# A nanobody against a HicB family antitoxin

The surface covered by this nanobody spanned two strands, adjoining loop residues and one face of a helix in the target, a HicB family antitoxin from Bacteroidota. It offered exposed backbone, nonpolar side chains and charges of both signs. All structures and binding effects described here were predicted by computation, and none was measured in a laboratory.

Target sequence, possibly a single domain: METLRYKGFVGSIEAELKDNTLYGKVLGLDAKTMITYEGSTLSELKKDFQNGVDDYIAHCKEHNIPLHKSYSGNFNIRIPSDLHAKIAATAQSAGLSLNAFIKDTLSKAVM

Starting nanobody: QVQLVESGGGLVQPGRSLRLSCAASGYTITFVAMAWYRQAPGKQRELVASINRYGRPNYADSVKGRFTISRDNGKNTVYLQMNSLKPEDTAVYYCNVGGSDYWGQGTQVTVSS

Modelled complex:
């Protein structure tokens, strides 16, 4: 899994083999925000990615738009009741709230 | 919600011109590459033209010199000026946010004598 990283933004790396062109988009933005970039080499791709992020940051500053991901950190999931019971019991035995246990577990899974 | 709405297609005679528009809503096109694709019956969808966020265009060889892609970020709209149309340009034309799965519904262009 290859990604570009710059100033807290993460971007994909994709290839168009027909034209030997690299391209990508910044991940994890809300539906109203999409930043894409392209290049003929990985070096050019990284530079264009960084320029795209910088342009977006400057735009947000100029228009007083909060610079952050659209994700609040709050979401709902649906899981089997058996799993719910297991994670609740596991969290209790570890001395953690259910939320803290889930947060720790998800953090480890996405490292 | 991200929406792309193409318009401006129609039936025209060879040698005539059409201008397609792609109006975007639910996001700003300022920070993205935009593209026009086309799909003729029985063929794969092919890239026609793209324009990066700096305004630099790129064209398929088959349309180079005849088609011009442009963008108006203030109107959140991308255009495709199609001149010297040929029967082989007949297709459904789609607008796309470059590198994404966001597509419009398409606009039909038919070039027939």
């Amino acid at each position: 899994m290859e990604t570009l990283r710059y100033k807290g933004f993460v971007g994909s790396i994709e290839a168009e083999l027909k034209d030997n062109t690299l391209y990508g988009k910044v991940l994890g933005l809300d539906a109203k925000t999409m930043i894409t970039y392209e290049g003929s080499t990985l070096s050019e791709l990284k530079k264009d990615f960084q320029n795209g992020v910088d342009d977006y940051i400057a735009h947000c500053k100029e228009h007083n738009i909060p610079l952050h991901k659209s994700y609040s950190g709050n979401f709902n999931i649906r899981i089997p009741s058996d799993l719910h019971a297991k994670i609740a019991a596991t969290a209790q035995s570890a001395g953690l709230s259910l939320n803290a246990f889930i947060k720790d577990t998800l953090s480890k899974a996405v490292m | 919600q991200v929406q792309l709405v193409e318009s401006g297609g129609g039936l025209v005679q060879p040698g005539r011109s059409l201008r397609l528009s792609c109006a975007a809503s639910g996001y700003t096109i300022t920070f993205v590459a935009m593209a026009w694709y086309r799909q003729a019956p029985g063929k794969q969808r092919e890239l026609v033209a793209s324009i990066n966020r700096y305004g630099r265009p790129n064209y398929a060889d088959s349309v180079k010199g005849r088609f011009t892609i442009s963008r108006d970020n203030g109107k959140n709209t991308v255009y495709l000026q199609m001149n010297s149309l040929k029967p082989e340009d007949t297709a459904v034309y789609y607008c796309n946010v470059g590198g994404s799965d966001y597509w419009g519904q398409g606009t039909q262009v038919t070039v027939s004598s």

Residues are numbered sequentially along each chain, without an antibody numbering scheme. Each round was compared with the baseline, the best design up to that point. The first baseline was the starting nanobody, which could not be placed reliably on the target.

## Round 1: G98K

G98K, in CDR3, made a far better predicted binder and became the baseline. The nanobody now took a defined position, with K98 forming a salt bridge to target E38. Glycine has no side chain to offer an acid, so the new charge pair plausibly anchored the complex.

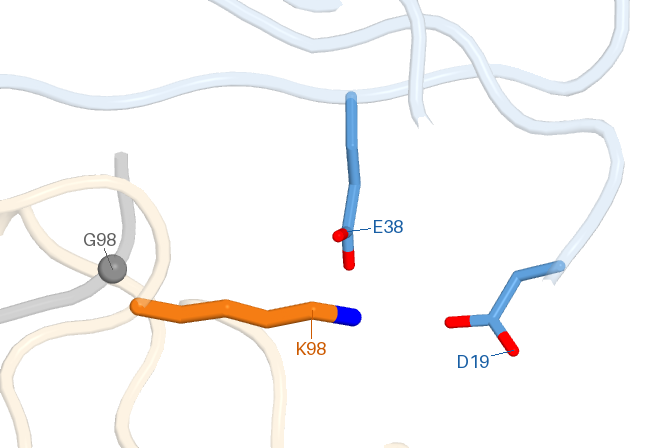
G98K near target D19 and E38, with the old side chain gray, the new one orange and target residues blue, as in all close-ups. Only one of the repeated predictions is pictured each time, with dashes for its possible hydrogen bonds; only those that persist from model to model count as bonds in the text.

## Round 2: V32W

The CDR1 mutation V32W scored far below the baseline. Valine had rested against target M34 and T36, whereas the tryptophan variant had no reliable binding mode. The large indole ring probably could not fit a space suited to a small side chain.

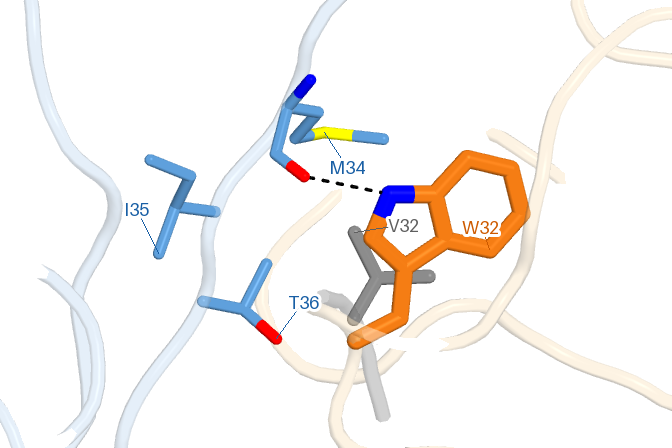
V32W with target M34, I35 and T36.

## Round 3: V32N

V32N gave a poorer predicted binder. Asparagine still touched target M34 and added a hydrogen bond to its backbone, but no longer packed against T36. Binder V97 also lost contact with M34. The polar bond apparently did not repay the loss of valine's close fit.

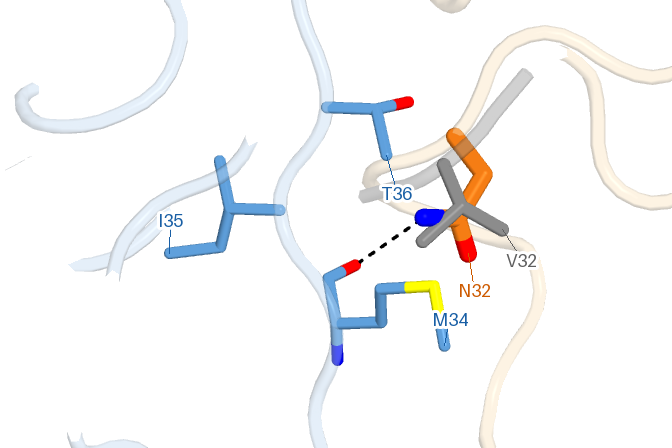
V32N with target M34, I35 and T36.

## Round 4: S100V

With S100V in CDR3, the design scored above the baseline and replaced it. Neither serine nor valine contacted the target consistently, and binder Y102 lost its packing against target M34. The contacts therefore did not explain the gain.

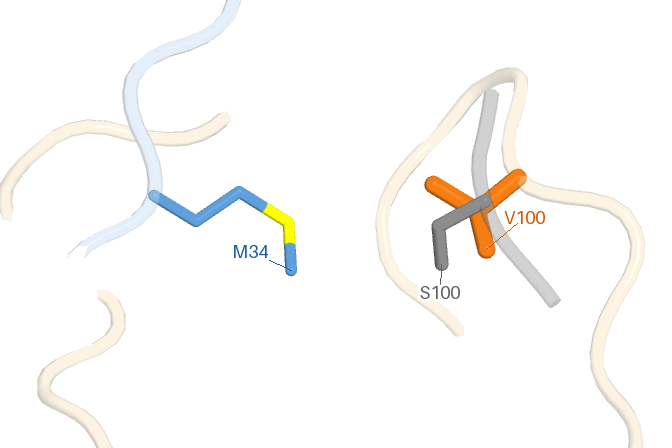
S100V with target M34.

## Round 5: V32D/R53Y/K98L

V32D/R53Y/K98L was a far poorer predicted binder. No dependable arrangement of the complex remained. In the baseline, V32 had lain against target M34, I35 and T36, and K98 had paired with E38. R53, in CDR2, had formed a salt bridge with target D48 and hydrogen bonds to the backbone of T36 and D48. The mutations removed both positive charges and put an acid against a largely nonpolar patch, but their separate costs were unknown.

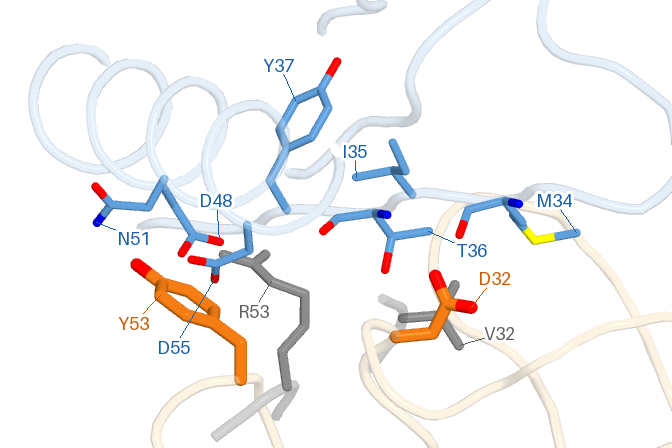
R53Y and V32D, laid onto the earlier design's pose, with target M34, I35, T36, Y37, D48, N51 and D55.

## Round 6: R53K

R53K scored below the baseline. Lysine preserved the salt bridge with target D48 and the bond to the T36 backbone, but missed the D48 backbone. Neighbouring binder Y54 switched its hydrogen bond from target D55 to D48. Charge alone seemed insufficient, perhaps because arginine's broad guanidinium group can reach more acceptors at once.

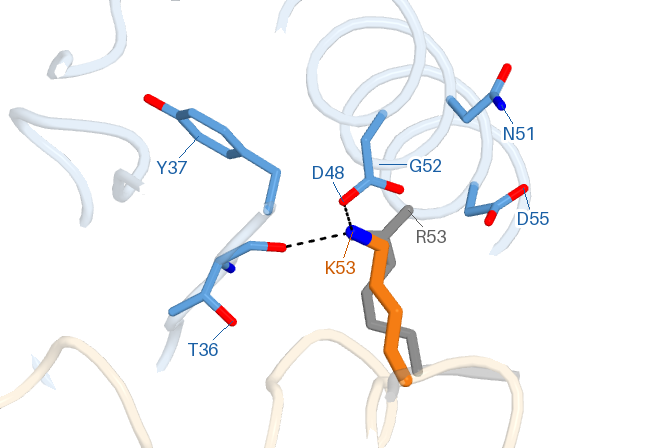
R53K with target T36, Y37, D48, N51, G52 and D55.

## Round 7: N52Q

The CDR2 mutation N52Q produced a poorer predicted binder. Both amides only grazed target E38, so the extra methylene brought no new interaction. The contacts left the decline unexplained.

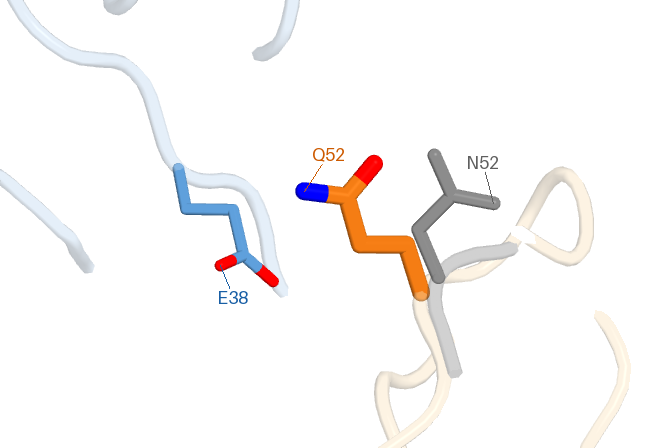
N52Q with target E38.

## Round 8: Y27D

Y27D, in CDR1, scored far below the baseline. Aspartate stayed against target K32, as tyrosine had, and added a hydrogen bond to the T33 backbone. Binder Q1 also gained a backbone hydrogen bond with target A31. These additions gave no reason for the drop, though the ring may have covered the lysine's aliphatic stem or supported CDR1 in a way a small acid could not.

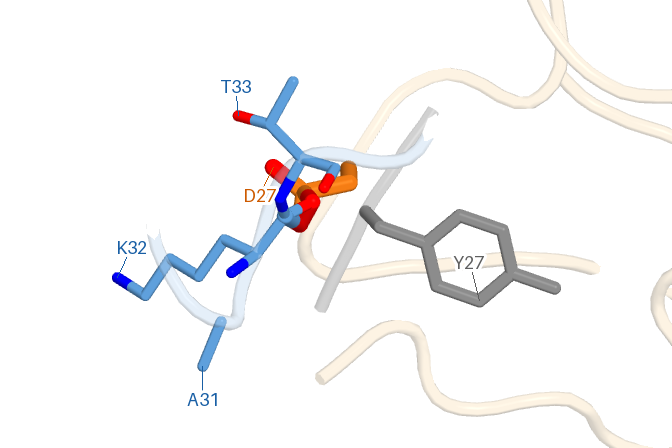
Y27D with target A31, K32 and T33.

## Round 9: R53L

R53L left the nanobody a far poorer predicted binder. The variant could not be positioned with confidence. Leucine can provide neither the salt bridge to target D48 nor the side-chain hydrogen bonds to the T36 and D48 backbone. Together with the milder loss for lysine, this suggested that both charge and hydrogen-bond geometry mattered.

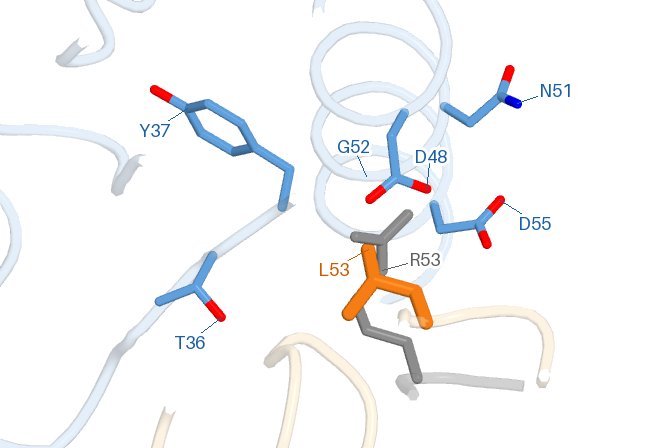
R53L with target T36, Y37, D48, N51, G52 and D55.

## Round 10: Y27H/F31R/R53K

The combination Y27H/F31R/R53K scored below the baseline. In CDR1, F31 had packed against target I35 and the helix residues D55, Y56 and H59. Arginine kept only the I35 contact and the backbone pairing with T36. H27 remained against target K32, and binder K98 gained a salt bridge with target D19.

K53 again missed the D48 backbone, and binder Y54 again moved from D55 to D48. Because R53K was unfavorable alone, the decline could not be assigned to the lost helix packing.

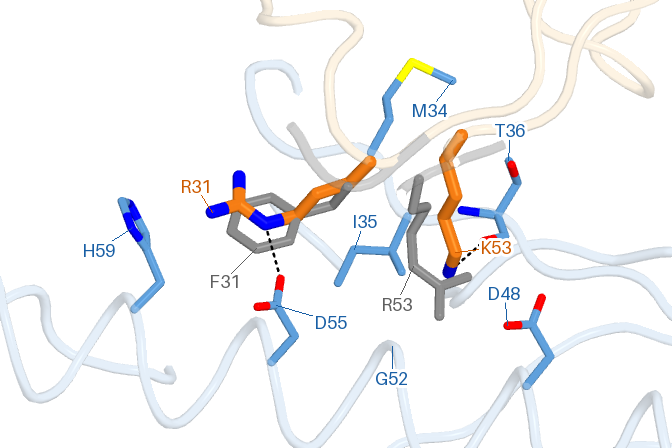
F31R and R53K with target M34, I35, T36, D48, G52, D55 and H59.

## Round 11: Y54G

Y54G, in CDR2, scored about level with the baseline and was not carried forward. Tyrosine's hydrogen bond to target D55 disappeared, and glycine made no lasting contact. The bond apparently contributed little, as is common when water can replace a polar partner.

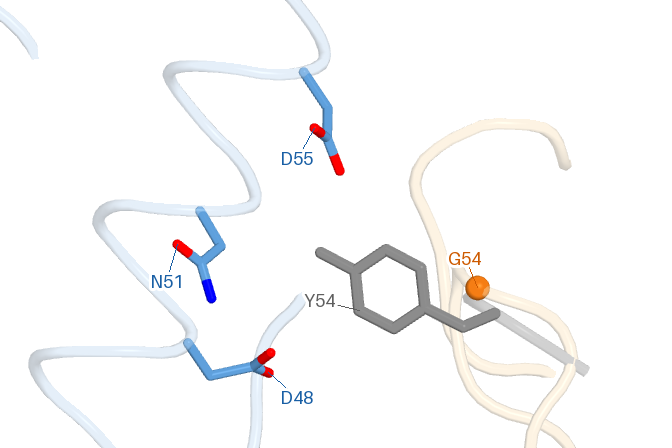
Y54G with target D48, N51 and D55.

## Round 12: V97L

A far poorer predicted binder resulted from V97L in CDR3. Both residues packed against target M34, so the contacts did not account for the loss. Leucine's greater length and different branching may have crowded the interface or disturbed the base of the loop.

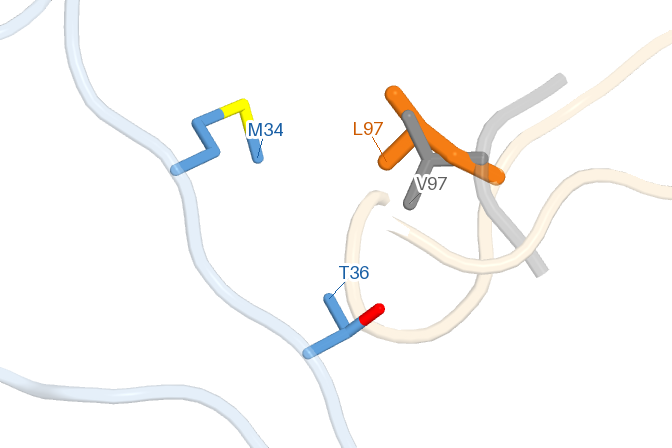
V97L with target M34 and T36.

## Round 13: F31L

F31L scored far below the baseline. Leucine retained the packing against target I35, D55 and Y56 and the backbone bond with T36, but no longer reached H59. Binder R53 gained a salt bridge to target D55. Since arginine at position 31 had also missed H59, a flat aromatic ring seemed best suited to spanning the surface from I35 to the helix.

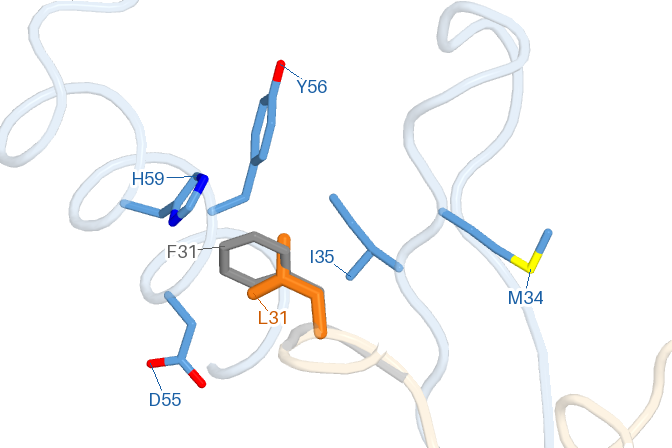
F31L with target M34, I35, D55, Y56 and H59.

## Round 14: V100Q

V100Q was a better predicted binder and became the new baseline. Where valine had made no persistent contact, glutamine lay against target K25 and T36, and binder Y102 regained its packing on M34. The longer side chain probably helped by reaching across the two strands, where its amide suited the partly polar surface.

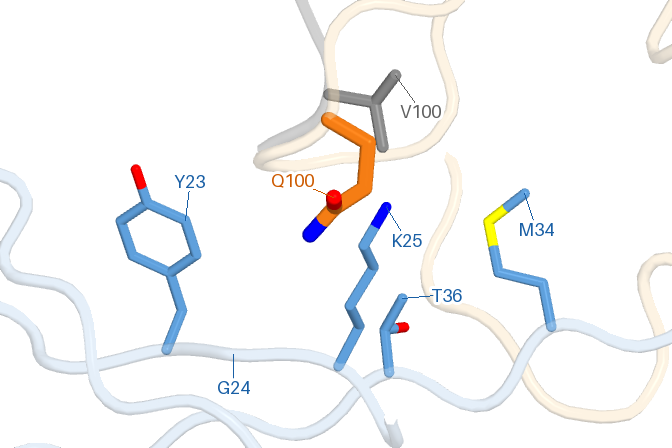
V100Q with target Y23, G24, K25, M34 and T36.

## Round 15: G26R/Y54F/Y102D

G26R/Y54F/Y102D scored below the baseline. In CDR1, G26 had brushed target A31 and K32, and arginine brushed only K32. F54 lacked the hydroxyl that had bonded to target D55 and only skirted D48 and D55. In CDR3, D102 lost tyrosine's contact with target M34.

Binder Q100 traded its packing on target K25 and T36 for a hydrogen bond to K25 and contact with M34, while V32 gained contact with target I35. Given the neutral result of Y54G, the other two mutations were likelier causes, although neither was tested alone.

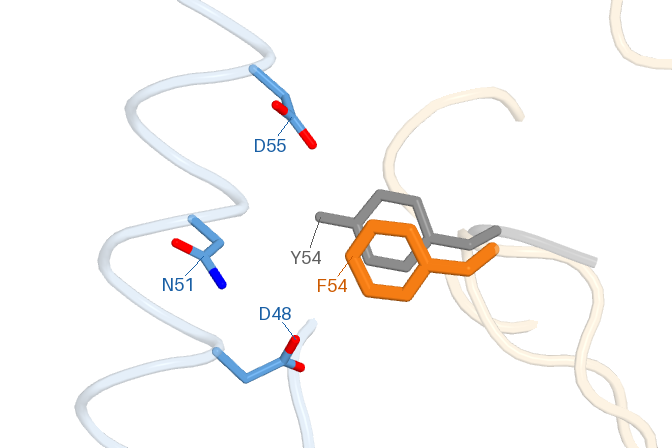
Y54F with target D48, N51 and D55.

## Round 16: V32T/A33G/R56S

V32T/A33G/R56S gave a better predicted binder and was carried forward. Threonine, close to valine in shape, kept the packing against target M34 and T36. G33 preserved alanine's backbone hydrogen bond to T36, and CDR2 position 56 had no stable target contact before or after.

The gains appeared elsewhere. Binder T28 paired backbone to backbone with target K32, K98 packed against target Y23, and Q100 bonded to the backbone of target G24. The loops may have settled more closely, but no single mutation could be credited.

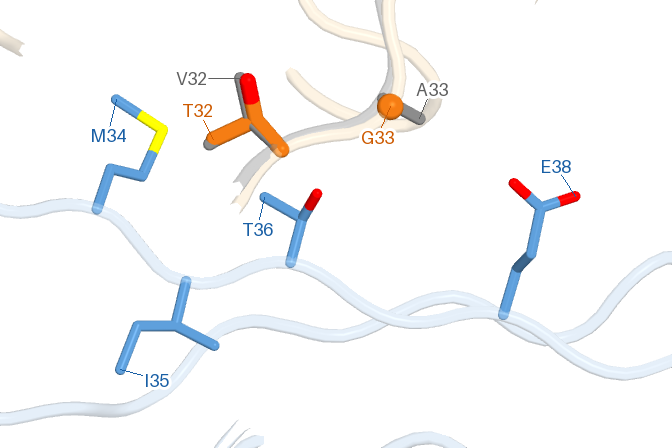
V32T and A33G with target M34, I35, T36 and E38.

## The final design

The best design overall carried V32T/A33G/R56S/G98K/S100Q. It was a far better predicted binder than the starting nanobody, and its interface was modelled with confidence.

Final nanobody: QVQLVESGGGLVQPGRSLRLSCAASGYTITFTGMAWYRQAPGKQRELVASINRYGSPNYADSVKGRFTISRDNGKNTVYLQMNSLKPEDTAVYYCNVKGQDYWGQGTQVTVSS

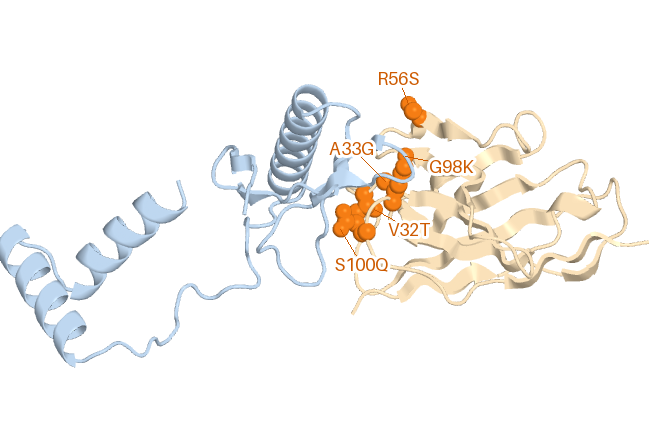
The final complex, with the target pale blue, the binder pale orange and side chains that differ from the start shown as orange spheres.

## What the target wants from a binder

The predictions favored two positive anchors on the binder: K98 opposite target E38, and R53 bridging target D48 and the T36 backbone. Lysine was a poorer substitute at position 53, and leucine far poorer.

Between them, the predictions favored a close fit around target M34, I35 and T36, with binder positions 31 and 33 hydrogen-bonding to T36 through their backbones. F31 supplied a ring that reached the helix, and Y27 one that lay on target K32. Position 32 suited a small, beta-branched residue, either valine or, in the final combination, threonine. Valine was preferred to leucine at 97, and glutamine to valine at 100, where it reached the target's strands. Binder Y102 also covered M34, though its contribution was never isolated, while the Y54 side chain appeared dispensable.

The predictions argued against extra bulk at 32 or 97, asparagine at 32, glutamine at 52, and replacing the rings at 27 and 31 with aspartate and leucine, respectively. New hydrogen bonds or salt bridges appeared in several poorer designs, so they were no dependable substitute for a side chain of the right shape.